# Editing an antibody Fv against methylglyoxal synthase

The starting design was an antibody Fv whose heavy (HC) and light (LC) variable domains lay across a patch of helices and loops on methylglyoxal synthase from *Rhizobium etli*.

Target sequence: MAGSKCLALIAHDQKKDDMAAFARANQELLSRWKIVATGTTGGRVLDAAPDLDVTRLKSGPLGGDQQIGALISTGEVDALIFFVDPLTPMPHDVDVKALMRLAIVYDIPMALNHATAIKLLPTLEA

Starting design: VH: QITLKESGPTLVKPTQTLTLTCTFSGFSAADNLEDFSWIRQPPGKALEWLALITFDGETYNNPSLKSRLTVTKDTSKNQVVLTMTNMDPVDTATYYCARITLDDSLDYWGQGTLVTVSS VL: DIQMTQSPSSLSTSVGDRVTITCRASQGIYKNLAWYQQKPGKAPKLLIYEASRLQSGVASRFSGSGSGTDFTFTISSLQPEDVATYFCQQFKDIPWTFGQGTKLEIK

Folding the sequences together gives this model.
């Protein structure tokens, strides 16, 4: 992508408030990115930080994770922040294994929790 | 102006197959980016979700009706089509199509069509 | 399947009164809940999504709250045009399910 890199933001339901808080706290760094986010995660991010350049994809249950996976595989996502909830599995939740495998195969930076994301984001070039 | 309209027969005999068409307008020429749902409401009763079709053509059916339902989308005609086999008098209801938002809520509904199943 | 239970099933009250309707999910749905208004012979109208977010064009007297299993819908000051049946709907998991509805009438 000419001029800007793309950051994918995803959160399981119980982590969406944390993702929104993360976006609010890091608005200046995030403002340098084009952001793709699954539907409701993207909505929460925009509520918390309305000036960010967020493209909302479908919700995770309706294929948003597949859309992110496709973008990773075509080189259109340069980093992934996915706040995972390991304690509340649901049948149609975003598939952690599938996205993690793609991030590994295509060698993109990845954070799976807040602690890693706050260390990772400042080191990334937008 | 976004609109949806259901069309099809209003009277069906038991065992027949029902076909309902939802015609949508006011969306972009790339209307294949929209997701749609079918919902029904028996007279005086709660709404029942029937099925949905995603922008890329995947379908999800209510498991209680799974084998009876088929949903297809014809983007060239701006139509979503519900087919329901083996109709029974208990299937008498008003049938709605609706658009699914990125938040998975239903923000635009058609006016509904009453389908009566009787001999 | 996630069952949605509304309370009360019917309610009769006066113009200007505060109206409260509750919806309980059989398992946790986070904030994945919508509220709809349906007038006789009409399709439902979306009022509230994600438990508390007001749909565009909907009057500010309508509000929603809750997370997890217990949700509340409120009309701060009942107006004559608010006579309708109100439904909650969960969209956490398919099959999506609706509450049985609350019929609201004016005394």
């Amino acid at each position: 992508m000419a001029g800007s890199k793309c950051l994918a933001l995803i959160a399981h339901d119980q982590k969406k408030d944390d993702m929104a808080a993360f976006a609010r706290a890091n608005q200046e760094l995030l403002s340098r990115w084009k952001i793709v986010a699954t539907g409701t995660t993207g909505g929460r991010v925009l509520d918390a930080a309305p000036d960010l350049d967020v493209t909302r994809l479908k919700s995770g249950p309706l294929g948003g994770d597949q859309q992110i996976g496709a973008l990773i595989s075509t080189g259109e996502v340069d980093a992934l922040i996915f706040f995972v909830d390991p304690l509340t599995p649901m049948p149609h939740d975003v598939d952690v294994k599938a996205l993690m495998r793609l991030a590994i195969v295509y060698d993109i930076p990845m954070a799976l929790n807040h602690a890693t994301a706050i260390k990772l984001l400042p080191t990334l070039e937008a | 102006q976004i609109t949806l309209k259901e069309s099809g027969p209003t009277l069906v005999k038991p065992t027949q197959t029902l076909t309902l068409t939802c015609t949508f307008s006011g969306f972009s020429a790339a209307d294949n980016l929209e997701d749609f749902s079918w919902i029904r409401q028996p007279p005086g009763k709660a709404l029942e979700w029937l099925a949905l079709i995603t922008f890329d053509g995947e379908t999800y059916n209510n498991p209680s009706l799974k084998s009876r339902l088929t949903v297809t989308k014809d983007t060239s005609k701006n139509q979503v089509v519900l087919t329901m086999t083996n109709m029974d008098p208990v299937d008498t209801a008003t049938y709605y199509c609706a658009r699914i938002t990125l938040d998975d809520s239903l923000d635009y509904w058609g006016q509904g069509t009453l389908v009566t199943v009787s001999s | 399947d996630i069952q949605m239970t509304q309370s009360p099933s019917s309610l009769s009250t006066s113009v200007g009164d505060r109206v409260t309707i509750t919806c309980r999910a059989s398992q946790g749905i986070y904030k994945n809940l919508a509220w709809y208004q349906q007038k006789p012979g009409k399709a439902p109208k979306l009022l509230i999504y994600e438990a508390s977010r007001l749909q565009s064009g909907v009057a500010s007297r309508f509000s929603g709250s809750g997370s997890g299993t217990d949700f509340t819908f409120t009309i701060s000051s009942l107006q004559p045009e608010d006579v309708a049946t109100y439904f909650c709907q969960q969209f956490k998991d398919i099959p999506w399910t609706f509450g049985q509805g609350t019929k609201l009438e004016i005394k």

Residues are numbered sequentially along each chain, not by an antibody convention. The HC loops gathered around target Arg56, Lys58 and Leu62, while the LC met target Asp13, Arg44, Asp47 and His92. All structures and outcomes were computed, and none was confirmed by experiment. Each mutant was made from, and compared with, the best design so far, termed the incumbent.

## The contacts at target Lys58 and Arg44

The first mutant combined HC Leu33Gln with LC Glu50Ala. The leucine's backbone had hydrogen-bonded to target Lys58, and the glutamate had rested against target Thr40 and formed a salt bridge with Arg44. The mutant was predicted to be a far worse binder than the incumbent and was discarded. It could not be placed reliably on the target, so its contacts offered no explanation.

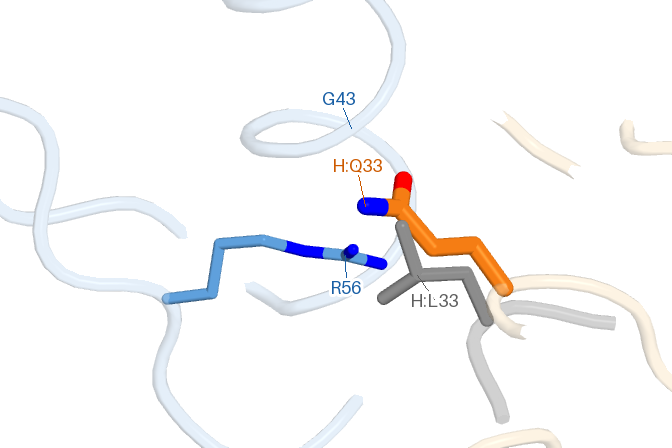
HC Leu33Gln near target Gly43 and Arg56, with the old binder laid onto the new pose (old side chain gray, new orange, target residues blue). Each close-up shows one of several predicted models, with close polar atoms joined by dashes; the description keeps to bonds found in a majority of the models.

LC Lys31Leu removed a positive charge lying close to target Arg44, while LC Glu50Leu removed that arginine's salt-bridge partner. Together they were expected to weaken binding greatly, and neither was kept. The pose was again uncertain. Both mutants had lost LC Glu50, which suggested that it mattered, although it was never edited alone.

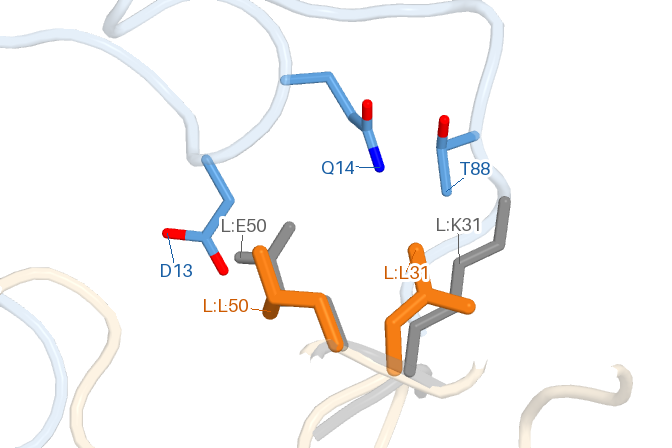
LC Lys31Leu and Glu50Leu with target Asp13, Gln14 and Thr88, the old binder laid onto the new pose.

## The surface around target Leu62 and Gln66

HC Asp56Leu replaced a CDR-H2 aspartate that had no consistent contact with the target. The edit strongly stabilized the modelled complex, and this mutant became the incumbent. The leucine lay against target Gln66, HC Glu58 gained a hydrogen bond to the same residue, and HC Thr54 and Ile100 closed onto target Leu62. An unpaired carboxylate is costly to withdraw from water, so its removal may have let the loop settle closer.

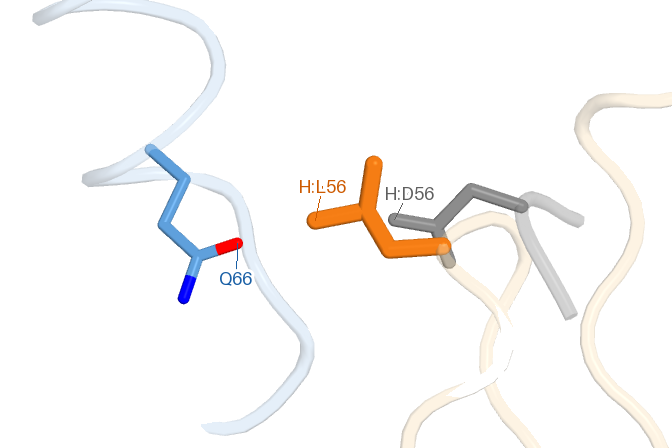
HC Asp56Leu beside target Gln66.

HC Tyr60Glu and LC Trp96Phe altered aromatic residues that had contacted target His92 and Leu62, respectively. The mutant was a worse predicted binder than the incumbent and was set aside. The glutamate still touched His92 and added a hydrogen bond, but the phenylalanine and HC Asp104 both lacked contact with Leu62. Poorer burial of that target leucine was a plausible cause, though the edits were not separated.

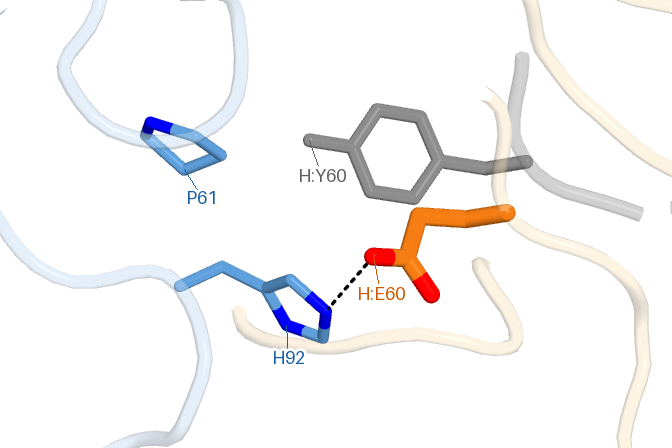
HC Tyr60Glu with target Pro61 and His92.

HC Asp104Phe was paired with LC Lys92Tyr. The aspartate had hydrogen-bonded to target Ser59 and touched Leu62, and the lysine had formed a salt bridge with target Asp13. Adding the two rings was predicted to make binding much weaker, so the incumbent stood. No dependable pose emerged; either the lost polar partners or the added bulk could have been responsible.

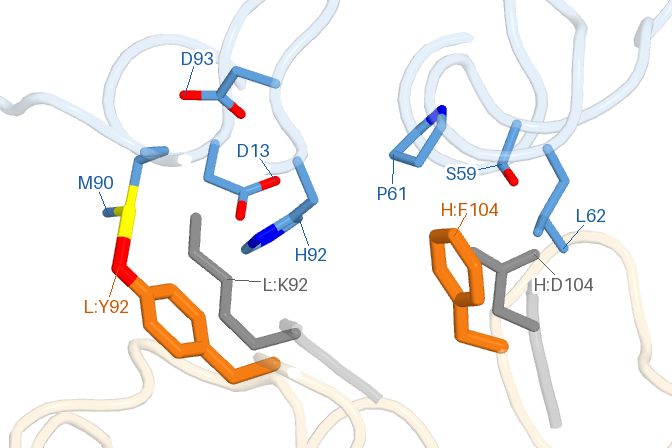
HC Asp104Phe and LC Lys92Tyr with target Asp13, Ser59, Leu62 and Met90.

## CDR-H3 and the flanking loops

HC Leu56His and HC Leu102Met replaced the leucine against target Gln66 and the leucine lying across target Arg56 and Lys58. The computed outcome was a large destabilization, and both edits were dropped. The histidine hydrogen-bonded to Gln66, but HC Glu58 lost its own bond there and HC Thr54 left target Leu62. The methionine retained only Arg56. Since packing loosened at both sites, either edit may have contributed.

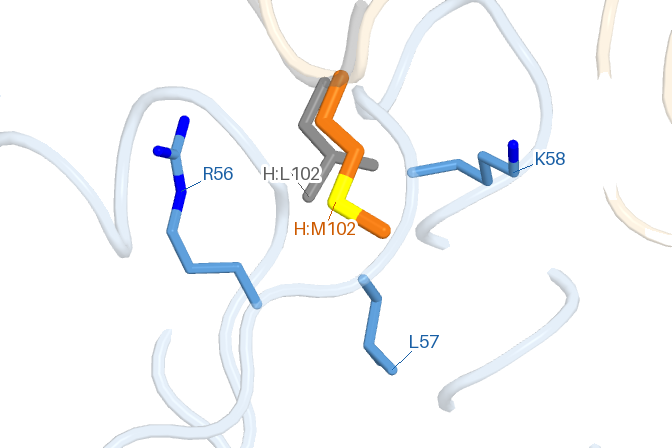
HC Leu102Met with target Arg56, Leu57 and Lys58.

HC Glu58Leu and LC Asp93Met removed carboxylates that had hydrogen-bonded to target Gln66 and His92, respectively. The mutant was predicted to bind about as well as the incumbent, which was retained. The new leucine found no stable partner, and HC packing around target Leu62 and Gln66 thinned, while the methionine reached target Pro91. Gains and losses may have cancelled, but neither hydrogen bond appeared essential.

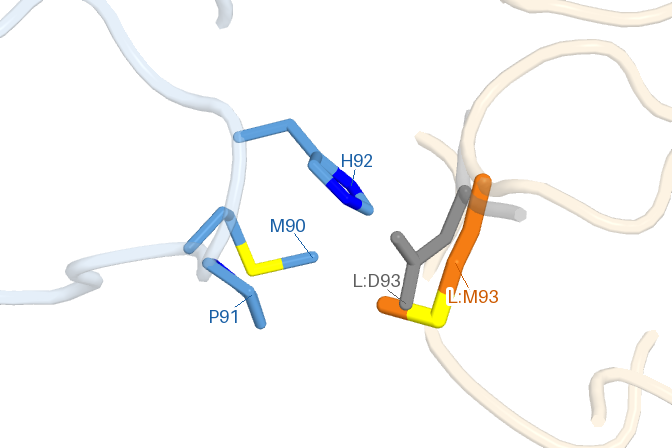
LC Asp93Met with target Met90, Pro91 and His92.

HC Glu34Gln changed a residue that only grazed target Lys58, and HC Leu102Trp enlarged the one spanning target Arg56 and Lys58. Binding was expected to be far weaker with these edits, and they were not carried forward. The Fv had no trustworthy placement. An indole may have been too large for the leucine's site, although the lost negative charge could also have mattered.

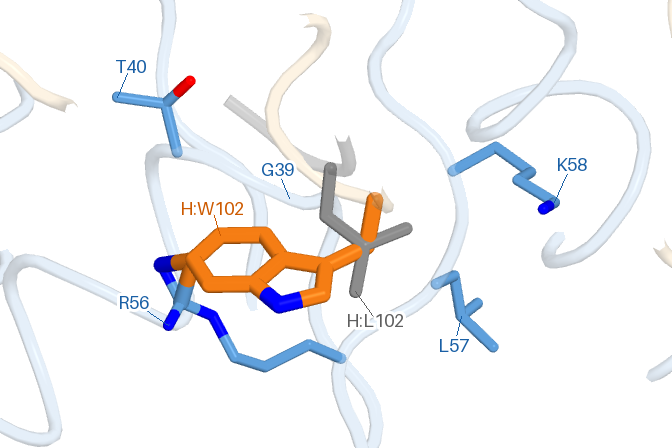
HC Leu102Trp with target Thr40, Arg56 and Lys58.

HC Leu102Glu, made alone, put an acid where leucine had contacted the same basic pair. It destabilized the predicted complex, and the leucine stayed. The glutamate formed no salt bridge and merely brushed target Gly39, Thr40 and Arg56 through Ser59. Arginine and lysine have long aliphatic stems, and this position seemed to need a close nonpolar fit against them more than an opposite charge.

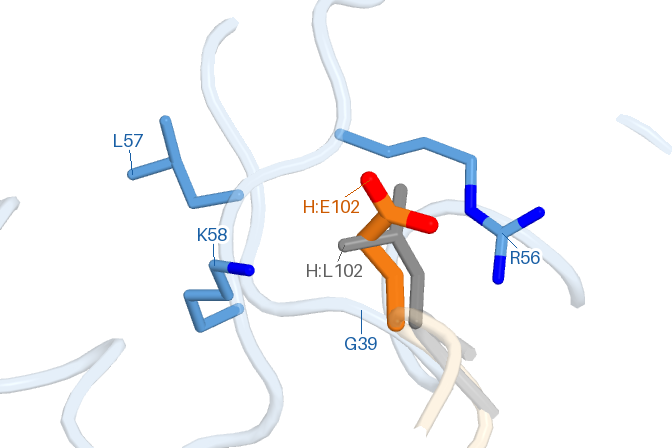
HC Leu102Glu with target Gly39, Arg56, Leu57 and Lys58.

## The polar contacts of both chains

HC Leu56Asn altered the residue resting on target Gln66, and LC Asp93Glu lengthened the acid bonded to target His92. As modelled, this was about as good a binder as the incumbent and did not replace it. The asparagine hydrogen-bonded to Gln66, while the glutamate lay against target Met90. The apparent tolerance of an amide suggested that the earlier gain at HC position 56 owed more to losing the charge than to adding hydrophobicity.

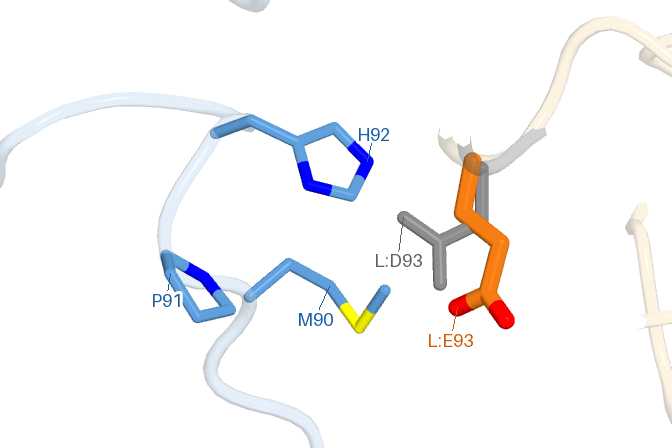
LC Asp93Glu with target Met90, Pro91 and His92.

LC Tyr30Thr was combined with LC Asp93Trp. The tyrosine had contacted target Asp13 and Lys16 and hydrogen-bonded to Asp17 and Arg44; the aspartate had bonded to target His92. The pair was predicted to make little difference to binding and was not adopted. The threonine hydrogen-bonded to target Asp13 and touched Gln14, and the tryptophan lay on target Pro91. These substitute contacts may have offset the losses.

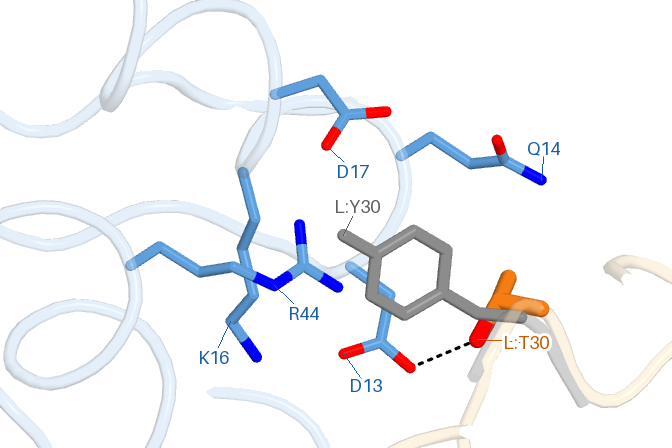
LC Tyr30Thr with target Asp13, Gln14, Lys16, Asp17 and Arg44.

HC Asp35Asn neutralized a salt-bridge partner of target Lys58, and HC Leu56Asn again replaced the leucine against target Gln66. The edits stabilized the computed complex, and both entered the incumbent. HC Asn35 hydrogen-bonded to the backbone of target Leu62, HC Asn56 bonded to Gln66, and HC Glu34 took over the salt bridge. Gaining a backbone bond while Lys58 stayed paired was a likely benefit, though Asp35Asn was not tested alone.

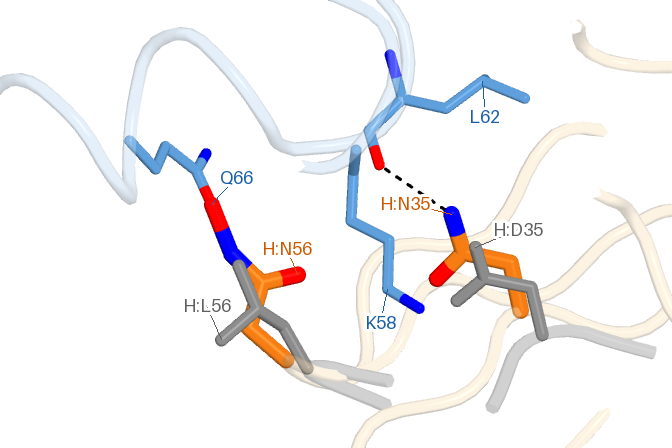
HC Asp35Asn and Leu56Asn with target Lys58, Leu62 and Gln66.

## CDR-L3 and the heavy-chain contacts across the site

HC Leu33Lys changed the residue whose backbone bonded to target Lys58, and LC Lys92Tyr replaced the lysine that paired with target Asp13 and touched Met90. The mutant was predicted to bind less well than the incumbent and was rejected. The backbone bond survived, while the tyrosine bonded to the backbone of target Pro89 and contacted Pro91. The lost salt bridge may have outweighed these gains, or the added positive charge near Lys58 may have been unfavorable.

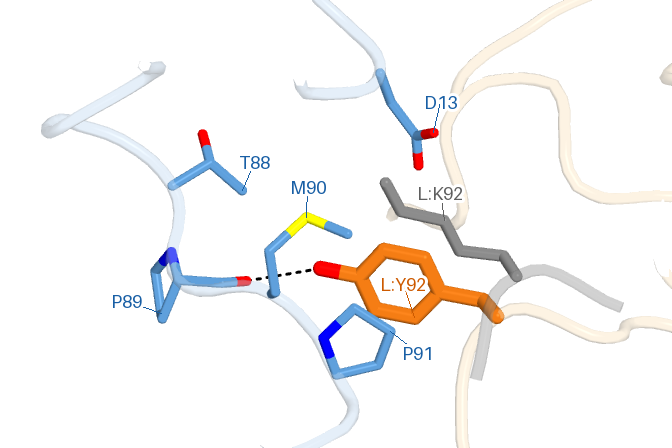
LC Lys92Tyr with target Asp13, Pro89, Met90 and Pro91.

HC Leu33Gln, at the same backbone contact, was next joined by LC Ile94Glu, where isoleucine had leaned on target His92. These edits were expected to tighten binding, and the mutant became the incumbent. The glutamine preserved the bond to target Lys58. The glutamate kept the contact with His92 and added a hydrogen bond, a possible source of the gain. The result also pointed to LC Glu50Ala as the likelier liability in the first mutant.

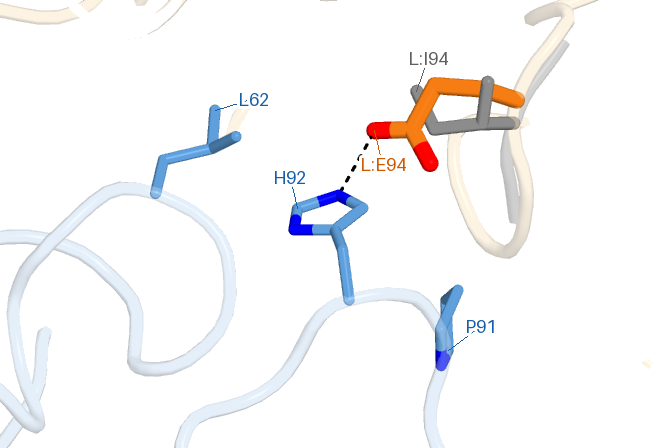
LC Ile94Glu with target Leu62, Pro91 and His92.

HC Asn56Gln extended the amide bonded to target Gln66, and HC Asp103Asn neutralized an acid that hydrogen-bonded to target Thr40 and formed a salt bridge with Arg56. The predicted outcome was a less stable complex, so neither was kept. The glutamine still bonded to Gln66, although HC Glu58 no longer did. HC Asn103 held Arg56 by only a hydrogen bond, suggesting that the charge pairing had been useful.

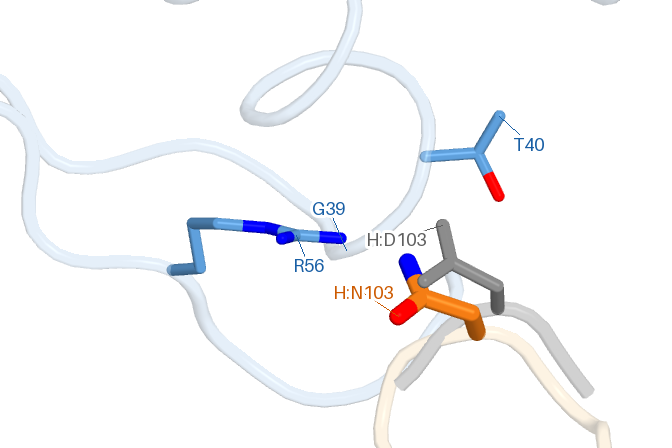
HC Asp103Asn with target Gly39, Thr40 and Arg56.

LC Lys92Leu removed the salt-bridge partner of target Asp13, while LC Glu94Ile reverted the glutamate bonded to target His92. This mutant was computed to be a worse binder, leaving the incumbent in place. The leucine lay against target Met90 and Pro91, and the isoleucine touched His92 without a hydrogen bond. Nonpolar contact apparently did not repay the polar losses, though each edit's share was unresolved.

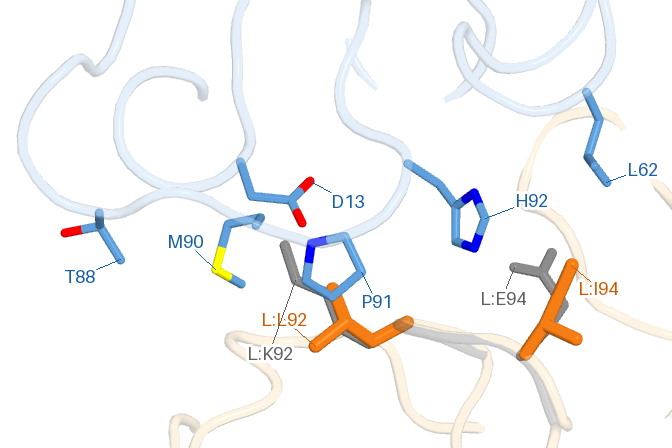
LC Lys92Leu and Glu94Ile with target Asp13, Met90, Pro91 and His92.

LC Pro95Ala changed a CDR-L3 residue with no persistent target contact. The edit was predicted to weaken binding, and the proline was retained. The alanine likewise stayed clear of the target, and scattered contact changes elsewhere gave no clear explanation. Proline restricts the backbone and may have held the loop in a suitable shape.

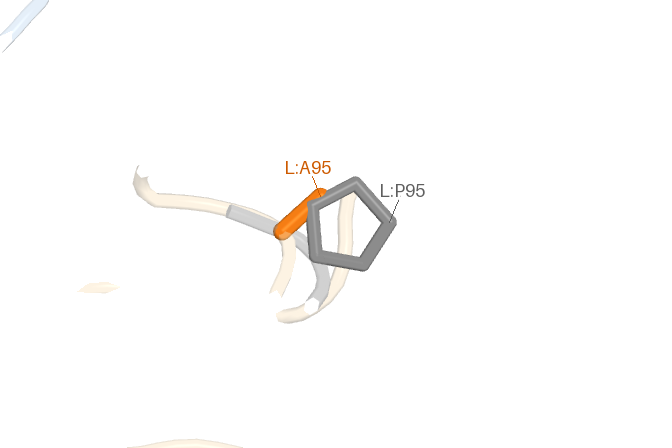
LC Pro95Ala, with no target residue close enough to be drawn.

## The interface as a whole

The best design carried HC Leu33Gln, Asp35Asn and Asp56Asn (by way of leucine), together with LC Ile94Glu. Its interface was modelled with confidence, and it was predicted to bind far better than the starting design.

Final design: VH: QITLKESGPTLVKPTQTLTLTCTFSGFSAADNQENFSWIRQPPGKALEWLALITFNGETYNNPSLKSRLTVTKDTSKNQVVLTMTNMDPVDTATYYCARITLDDSLDYWGQGTLVTVSS VL: DIQMTQSPSSLSTSVGDRVTITCRASQGIYKNLAWYQQKPGKAPKLLIYEASRLQSGVASRFSGSGSGTDFTFTISSLQPEDVATYFCQQFKDEPWTFGQGTKLEIK

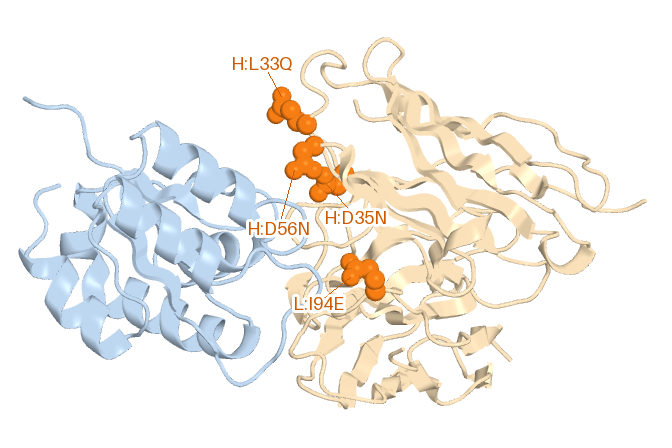
The final complex, with the target pale blue, the binder pale orange and side chains that differ from the start as orange spheres.

The predictions favored nonpolar packing surrounded by matched polar groups. HC Leu52, Thr54 and Ile100 and LC Trp96 enclosed target Leu62, while HC Phe55 and Leu102 lay against target Lys58. Acids at HC 34 and 103 paired with target Lys58 and Arg56, and basic residues at LC 53 and 92 paired with target Asp47 and Asp13. The preferred designs had asparagine at HC 35 for the backbone of target Leu62, an uncharged leucine or asparagine at HC 56 for target Gln66, and glutamate at LC 94 for target His92. LC 30, LC 93 and HC 58 appeared more permissive.

The predictions disfavored glutamate at HC 102 and alanine at LC 95. Less directly, through paired edits, they also argued against methionine or tryptophan at HC 102, a smaller ring at LC 96, and removing the charge from LC Glu50, LC Lys92, HC Asp103 or HC Asp104.